# Reading a nanobody interface, one replacement at a time

Target, a cyclase from the Terrabacteria group: MSYVVFRAKVADYDTWKQVFDEDATDRKSGGSEGGQLFRDASDPNLVFILFKWDLDKAREYGQSQHLQKKMQEAGVTEAPDIFFMEEVGQLSS

Starting binder, a nanobody, with both chains numbered sequentially as shown: QVQLQESGGGLVQAGGSLRLSCAASGRTDDIKRMGWFRKAPGKEREFVAAIIRSIDFAYYADSVKGRFAFSRDNAKNTVYLQMNSLKPEDTAVYYCVATTFETDGDYSPRLEKYWGQGTQVTVSS

The two are predicted to dock like this:
Amino acid sequence: MSYVVFRAKVADYDTWKQVFDEDATDRKSGGSEGGQLFRDASDPNLVFILFKWDLDKAREYGQSQHLQKKMQEAGVTEAPDIFFMEEVGQLSS
Amino acid sequence: QVQLQESGGGLVQAGGSLRLSCAASGRTDDIKRMGWFRKAPGKEREFVAAIIRSIDFAYYADSVKGRFAFSRDNAKNTVYLQMNSLKPEDTAVYYCVATTFETDGDYSPRLEKYWGQGTQVTVSS
């Protein structure tokens, strides 16, 4: 299974979340199968997402002008961290 | 262990251009993002532009988009910032910054940031 980790600083979480949610249809069309959204426990404007996504499709989406426009609109303030990953196991504790 | 060396700063009239360079040395394969921040007097440090290596993509701050262009020479581990249509508001010390993903000898992975010494850009009106 393949996954994408996205970690970004945003100017305002609520503003970012609204734009992020509006992008859901485009992410699905780009191959995203959803994921989990987290906020840093100490910095409410640091977001972390674990997406389930085919890596070839995710790379194509990540290189699109659409994504850059959406990140700017959403108030992503710096270049995010984006990692392409495969699940190698699950932990019971 | 990444070292960064900037060059290309200077004094320029408004509307002019400058090109900044940053060469990386050391463990450069660990670099995941590389780019530029700037610090103007009385302001907090501000993101300018960076390349995200995993997707080969340059991301720009709104304030410089369309005026600044990011480029790189991977063979030399060097990034460039072409700054056009410069304004007095662009006056700052520009820092090259690299973000790495490192594992030390006890397998404790961490993201690290490395900063250059900075290069002064001054835009006169």

Every structure and every effect on binding described here is a model's reasonable guess, computed and not measured.

## CDR2, from position 53 to position 59

Q: Round 1 replaces two binder residues, Y59 in CDR2 and L111 in CDR3. Y59 lies against the target's Q68, M71, Q72, V76, E78 and A79, and its side chain hydrogen-bonds to the backbone of M71 and V76. L111 only grazes the target's D81 and F83. Is Y59R/L111M tolerated without loss of predicted affinity?

A: No, the predicted loss is large, and the baseline stays as it is. The model no longer settles on a pose it trusts, so there are no new contacts to read. A flexible, charged arginine is probably a poor stand-in for an aromatic ring here, though L111M comes along with it.

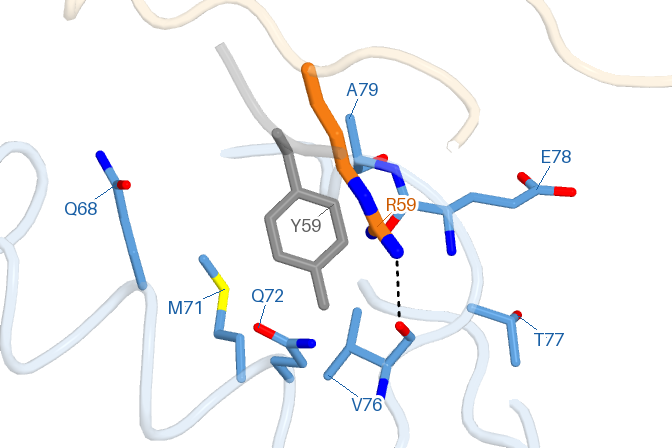
Close-up of Y59R, with the old side chain in gray, the new one in orange and the target's Q68, M71, Q72, V76, T77, E78 and A79 in blue. In every panel, a dashed line is a polar contact in that particular model; the text counts only contacts that most of the models share.

Q: Round 2 makes three CDR2 replacements. R53 has no steady contact with the target. I55 lies against the target's G62, I82 and F84, and its backbone hydrogen-bonds to Q63. F57 rests on the target's Q63 and Q68. Is the R53D/I55V/F57L variant predicted to bind worse than the baseline?

A: No, it is predicted to bind better, and all three replacements carry forward. V55 keeps G62 and F84 and touches Q63, L57 keeps only Q63, and D53 still touches nothing steadily. Elsewhere, the binder's R33 no longer sits close to the like-charged R7 of the target, which may help. The round cannot say which replacement matters.

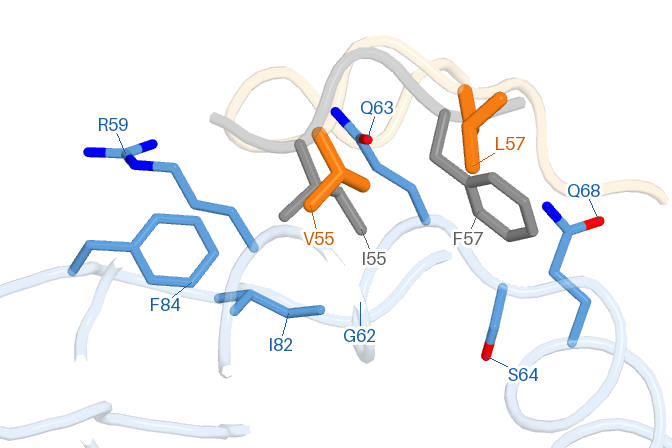
Close-up of I55V and F57L beside the target's R59, G62, Q63, S64, Q68, I82 and F84.

## CDR1 position 33 and its CDR2 neighbors

Q: Round 3 touches all three CDRs. In CDR1, R33 forms a salt bridge with the target's D81, lies against A79, and hydrogen-bonds through its side chain to the backbone of A79 and P80. In CDR2, the side chain of S54 hydrogen-bonds to the backbone of the target's I82 and touches F84. In CDR3, E102 has no steady contact. I'm curious: does R33K/S54P/E102D leave the target bound more firmly, by prediction, than the baseline does?

A: No, about as firmly, so the baseline stays. K33 keeps the salt bridge and the A79 contacts but gives up P80. P54 loses the side-chain bond to I82, while its own backbone now bonds to the target's R59 and it lies against I82 and F84. The likeliest reading is that gains and losses roughly cancel.

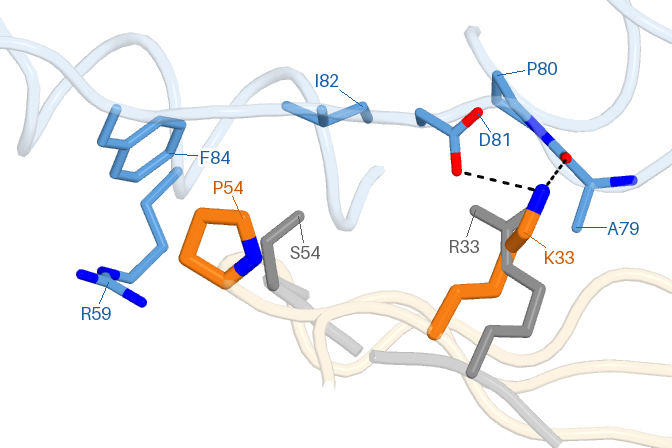
Close-up of R33K and S54P beside the target's R59, A79, P80, D81, I82 and F84.

Q: Round 4 is a single replacement. The baseline's V55 nestles against the target's G62, Q63 and F84. Is predicted binding impaired by V55H?

A: Yes, severely, and V55 stays. No trustworthy pose remains. With nothing else altered, the predicted loss belongs to H55, and a larger, more polar side chain probably suits this spot badly.

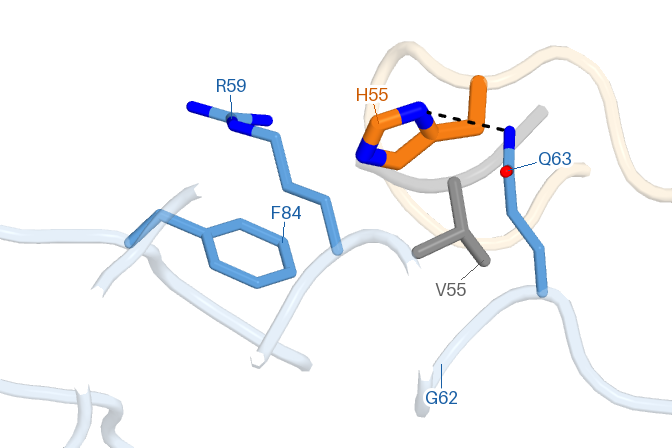
Close-up of V55H beside the target's R59, G62, Q63 and F84.

Q: Round 5 returns to R33, with its D81 salt bridge and its A79 and P80 contacts, and adds L57, which touches the target's Q63, and L111, which brushes R7 and D81. What happens to predicted affinity when R33I/L57P/L111K is introduced into the binder?

A: It falls steeply, and none of the three is kept. The model finds no reliable pose. Isoleucine has no charge to pair with D81, which is a plausible cause, but the proline and the new lysine could each share the blame.

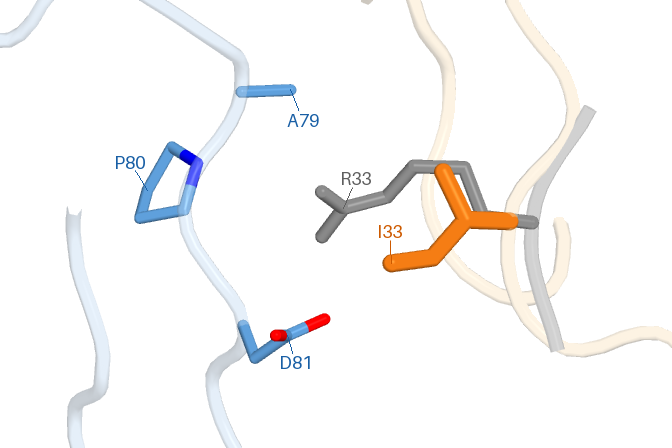
Close-up of R33I, laid onto the earlier design's pose, beside the target's A79, P80 and D81.

Q: Round 6 isolates position 59. In the baseline, Y59 lies against the target's M71, Q72, V76, E78 and A79, and its side chain bonds to the backbone of V76. Say we engineer Y59T into the binder. Gain, loss, or no real change in predicted binding?

A: Loss, and a large one; Y59 stays. The pose dissolves again, this time with one replacement to answer for it. Threonine still has a hydroxyl, so what is missed is probably the size and the aromatic ring of tyrosine.

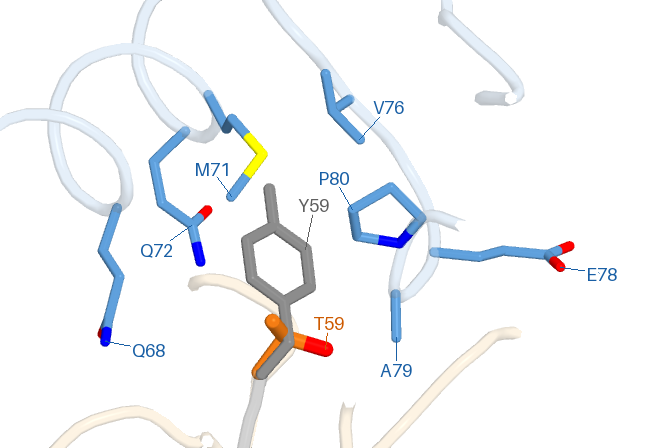
Close-up of Y59T, laid onto the earlier design's pose, beside the target's Q68, M71, Q72, V76, E78, A79 and P80.

Q: Round 7 takes R33K by itself. R33 still pairs with the target's D81, lies against A79 and bonds to the backbone of A79 and P80. Is R33K tolerated without loss of predicted affinity?

A: Yes, and predicted affinity even improves, so K33 joins the baseline. It keeps the salt bridge and the A79 contacts and drops the P80 bond. Elsewhere, the binder's K32 and L111 now reach F83 and I52 reaches A79, while V55 and L57 let go of Q63. Perhaps the slimmer lysine holds the needed charge with less crowding. Since round 3 included R33K without a gain, S54P and E102D probably cost something between them.

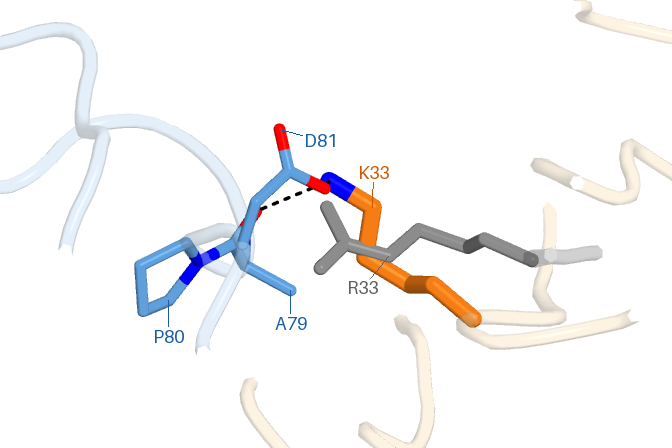
Close-up of R33K beside the target's A79, P80 and D81.

Q: Round 8 keeps an aromatic at position 59. Y59 lies against the target's M71, Q72, V76, E78 and A79 and bonds through its side chain to the backbone of M71 and V76. Is the Y59W variant predicted to bind worse than the baseline?

A: No, it is predicted to be about equivalent, and the baseline keeps its tyrosine. W59 gives up both hydrogen bonds but holds every packing contact and adds P80. The larger aromatic surface probably makes up for the missing bonds.

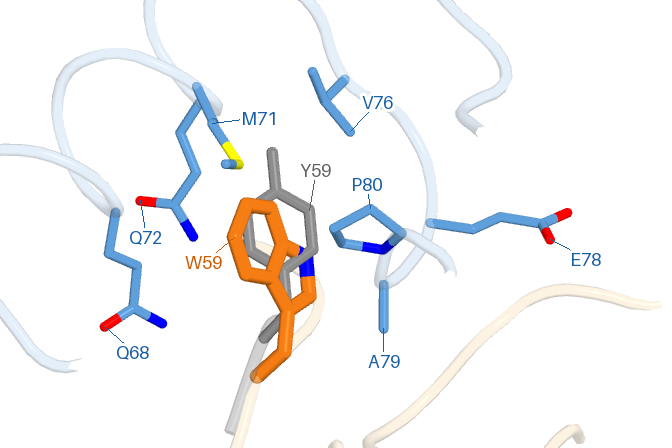
Close-up of Y59W beside the target's Q68, M71, Q72, V76, E78, A79 and P80.

## Positions 54 and 55, facing the strand

Q: Round 9 combines S54, whose side chain bonds to the backbone of the target's I82 and touches F84, with two CDR3 residues that have no steady contact, G105 and P109. I'm curious whether S54P/G105S/P109L leaves the target bound more firmly, by prediction, than the baseline does.

A: No, less firmly, and the baseline stands. P54 bonds through its backbone to the target's R59 and lies against I82 and F84, while S105 and L109 still touch nothing steadily. These contacts don't explain the drop. Replacing a glycine and a proline may change how the CDR3 loop holds itself, but that is only a guess.

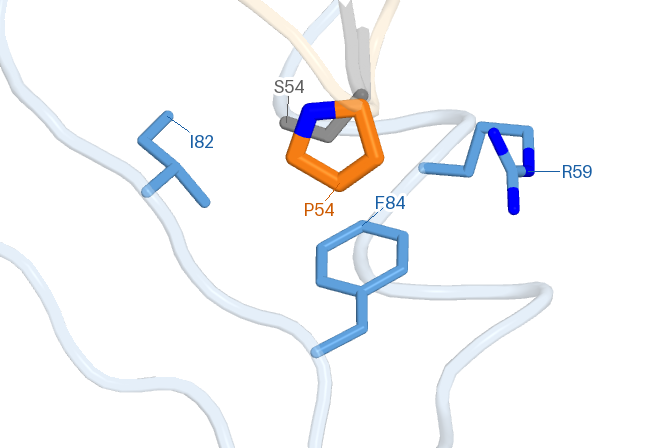
Close-up of S54P beside the target's R59, I82 and F84.

Q: Round 10 enlarges V55, which now lies against the target's G62, I82 and F84. Is predicted binding impaired by V55Y?

A: Yes, it is, and valine stays. Oddly, Y55 keeps all three contacts, adds L67, and gains a backbone bond to Q63. More contacts do not mean better predicted binding here; the tyrosine may simply be too bulky for the spot.

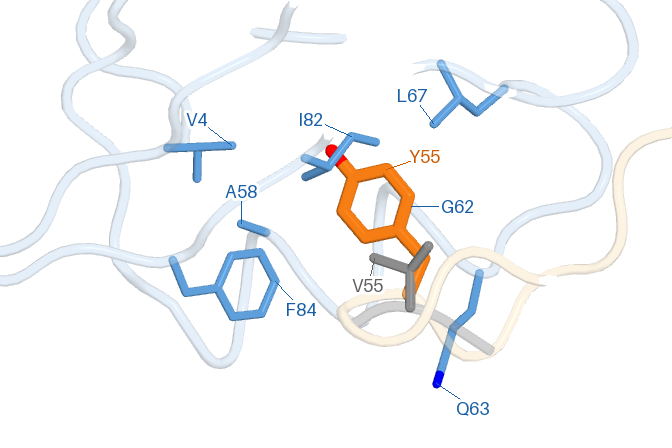
Close-up of V55Y beside the target's V4, A58, G62, Q63, L67, I82 and F84.

Q: Round 11 replaces V55, with those same contacts, together with K33, which pairs with the target's D81 and both touches A79 and bonds to its backbone. What happens to predicted affinity when K33Y/V55W is introduced?

A: It falls sharply, and neither replacement is kept. Y33 merely skims A79 and D81. W55 spreads over R59, G62, L67 and I82 and bonds through its backbone to Q63, but leaves F84. Losing the charge pairing with D81 is a likely cause, though the two effects can't be separated.

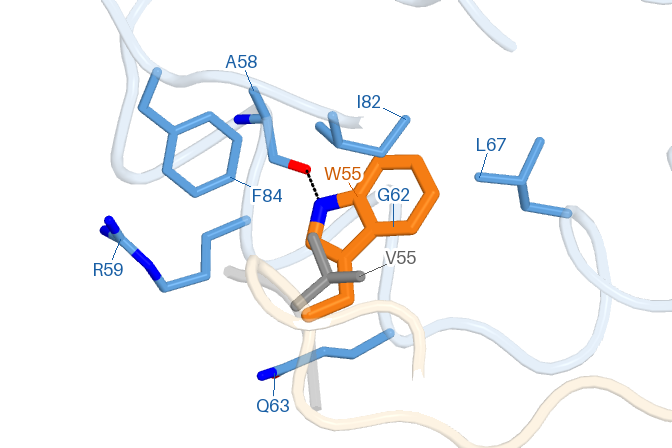
Close-up of V55W beside the target's A58, R59, G62, Q63, L67, I82 and F84.

Q: Round 12 pairs the tryptophan of round 8 with a change at S54, whose side chain bonds to the backbone of the target's I82 and touches F84. Y59 has the same contacts as in round 8. Say we engineer S54T/Y59W into the binder. Gain, loss, or no real change in predicted binding?

A: Loss, and the baseline is unchanged. T54 keeps the I82 bond, adds a backbone bond to R59 and touches I82, F83 and F84. W59 reaches Q68 and P80 but forfeits its hydrogen bonds, and V55 comes away from F84. Y59W alone is about neutral, so suspicion falls on S54T, whose extra bulk may disturb its neighbor.

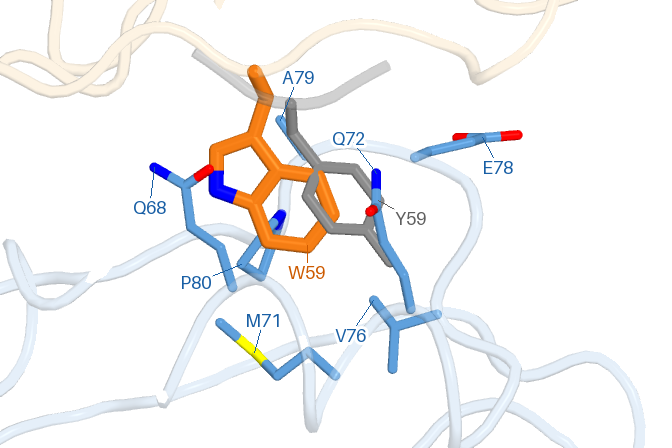
Close-up of Y59W beside the target's Q68, M71, Q72, V76, E78, A79 and P80.

## CDR2 together with the CDR3 edge

Q: Round 13 replaces I52, which lies against the target's A79, P80 and I82; Y59, with its familiar packing and two side-chain bonds; and T99 of CDR3, which grazes D81. Is I52V/Y59I/T99D tolerated without loss of predicted affinity?

A: No, the predicted loss is large, and nothing carries forward. No dependable pose is left. Isoleucine is greasy but has no aromatic ring, which probably hurts at position 59, yet the other two replacements remain possible contributors.

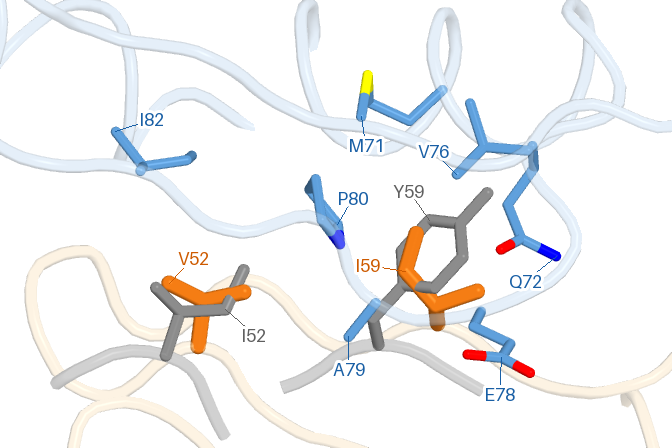
Close-up of Y59I and I52V beside the target's M71, Q72, V76, E78, A79, P80 and I82.

Q: Round 14 again takes I52 and Y59, with the contacts just described, plus L111, which now lies against the target's F83. Is the I52A/Y59K/L111Q variant predicted to bind worse than the baseline?

A: Yes, far worse, and the baseline holds. The pose is lost once more. A lysine in place of the aromatic ring is a likely culprit, but all three replacements trim or remove greasy surface, and this round can't divide the blame.

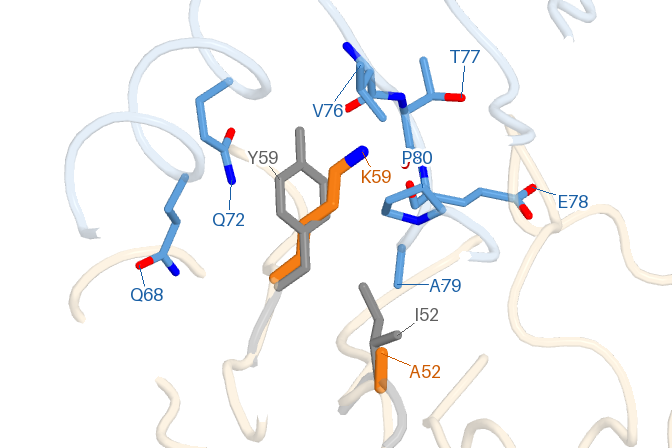
Close-up of Y59K and I52A, laid onto the earlier design's pose, beside the target's Q68, Q72, V76, T77, E78, A79 and P80.

Q: Round 15 replaces S54, bonded to the backbone of the target's I82 and touching F84; L57, resting on Q68; and Y59, with its packing and its bonds to the backbone of M71 and V76. I'm curious whether S54N/L57F/Y59F leaves the target bound more firmly, by prediction, than the baseline does.

A: No, less firmly, so all three are dropped. N54 keeps its contacts and adds a backbone bond to R59, and F57 touches Q68 and M71. F59 still lies against M71, V76, E78 and A79 but loses Q72 and both hydrogen bonds. Phenylalanine lacks tyrosine's hydroxyl, which may account for part of the drop.

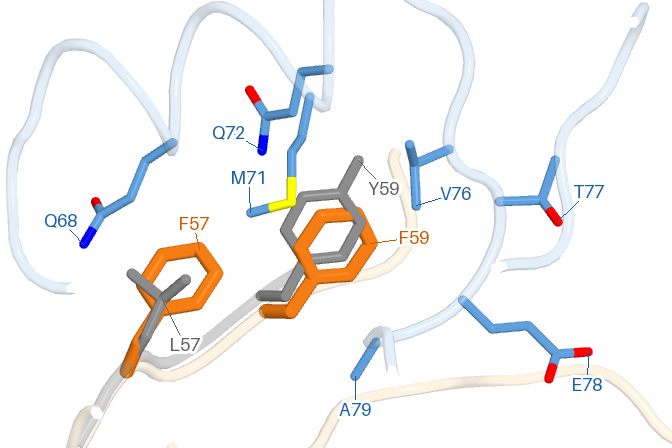
Close-up of Y59F and L57F beside the target's Q68, M71, Q72, V76, T77, E78 and A79.

Q: Round 16 replaces S54, with the same contacts; V55, lying against the target's G62, I82 and F84; and T99, grazing D81. Is predicted binding impaired by S54I/V55L/T99K?

A: Yes, it is, and the baseline stays. I54 loses the side-chain bond to I82 but touches I82 and F84 and bonds through its backbone to R59. L55 swaps F84 for Q63. K99 gains a salt bridge with D81 but sits close to R7, and that like-charge repulsion may be why the new pairing doesn't pay.

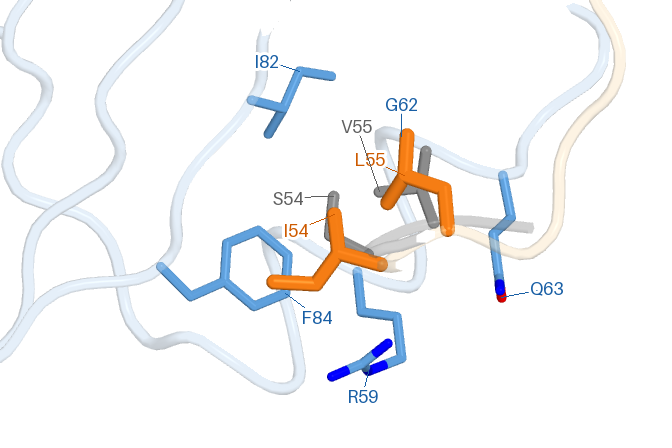
Close-up of V55L and S54I beside the target's R59, G62, Q63, I82 and F84.

## The two ends of CDR2

Q: Round 17 replaces I52, which lies against the target's A79, P80 and I82, and A58, whose backbone bonds to Q68. What happens to predicted affinity when I52V/A58I is introduced?

A: It rises, and both replacements join the baseline. V52 keeps P80 and I82 but leaves A79, and I58 only skims Q68. Nearby, the binder's L57 now reaches M71 and P80, and that added greasy contact may be what helps. The two replacements can't be credited separately.

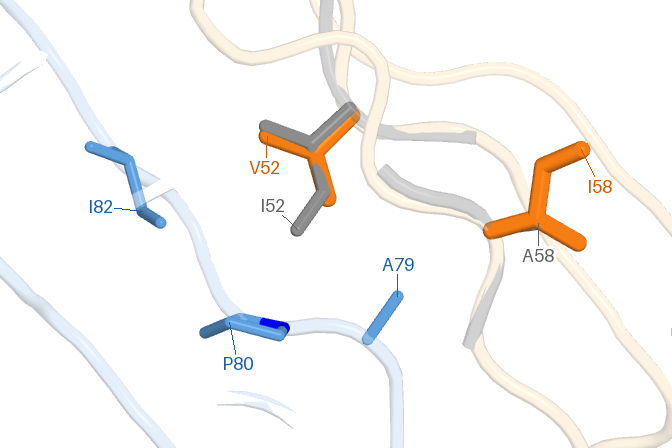
Close-up of I52V and A58I beside the target's A79, P80 and I82.

Q: Round 18 goes back to S54, bonded to the backbone of the target's I82 and touching F84, and to V55, now lying against G62 and F84. Say we engineer S54P/V55M into the binder. Gain, loss, or no real change in predicted binding?

A: No real change, so the baseline stays. M55 touches the target's A58, G62, I82 and F84 and bonds through its backbone to Q63. P54 bonds through its backbone to R59 and lies against I82 and F84. Meanwhile the binder's F101 leaves M85 and L111 leaves F83, so gains and losses probably balance.

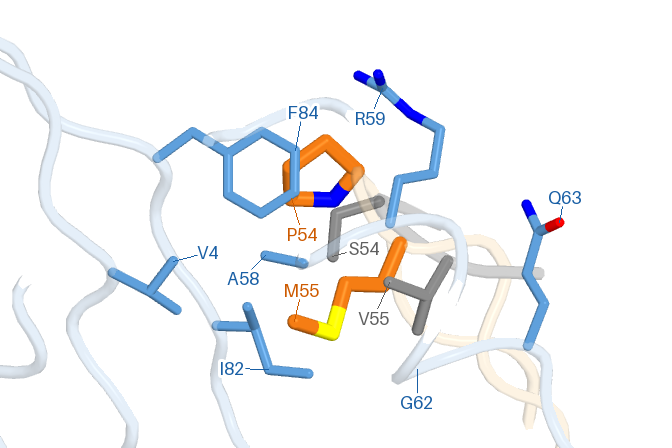
Close-up of V55M and S54P beside the target's V4, A58, R59, G62, Q63, I82 and F84.

The baseline set in round 17 is therefore the best design of the run. It carries R33K, I52V, R53D, I55V, F57L and A58I, and is predicted to bind far better than the start.

Final design: QVQLQESGGGLVQAGGSLRLSCAASGRTDDIKKMGWFRKAPGKEREFVAAIVDSVDLIYYADSVKGRFAFSRDNAKNTVYLQMNSLKPEDTAVYYCVATTFETDGDYSPRLEKYWGQGTQVTVSS

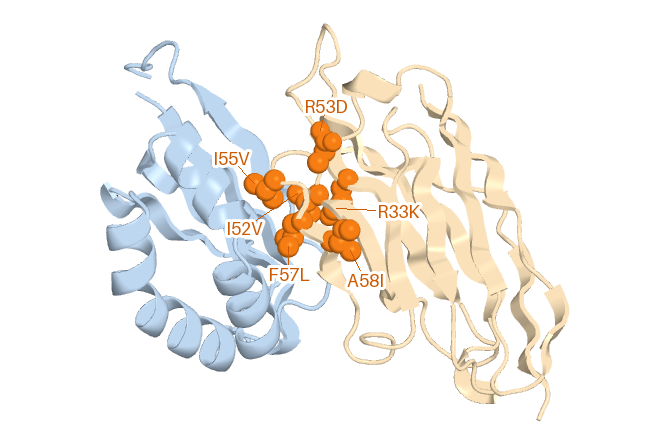
The whole final complex, with the target in pale blue, the binder in pale orange and the side chains that differ from the start as orange spheres.

## What this target asks of a binder

The predictions favor a broad aromatic at binder position 59, set against the target's M71, Q72, V76, E78 and A79. Tyrosine and tryptophan both serve. Threonine alone ruins the predicted pose, and every variant with arginine, lysine or isoleucine there fails as badly, though always in company. Phenylalanine appears only in a weaker combination, so its own effect stays open.

At position 33, they favor a positive charge facing the target's D81, with lysine ahead of arginine. Both variants without that charge fare far worse, each alongside other replacements.

Position 55 favors a compact, greasy side chain near G62 and F84. Histidine and tyrosine lower predicted binding by themselves, and extra contacts don't rescue the tyrosine. Methionine looks tolerable alongside S54P.

Serine is the safe choice at position 54, since no variant that replaces it beats its baseline. Valine at 52 and leucine at 57 belong to the best design, but each arrived with partners, so their separate worth is unknown. So is that of L111, which was never replaced alone.

What to avoid, then, is losing the ring at 59, losing the charge at 33, or forcing bulk or polarity into 55. Whether any of these designs truly binds is a question for the bench.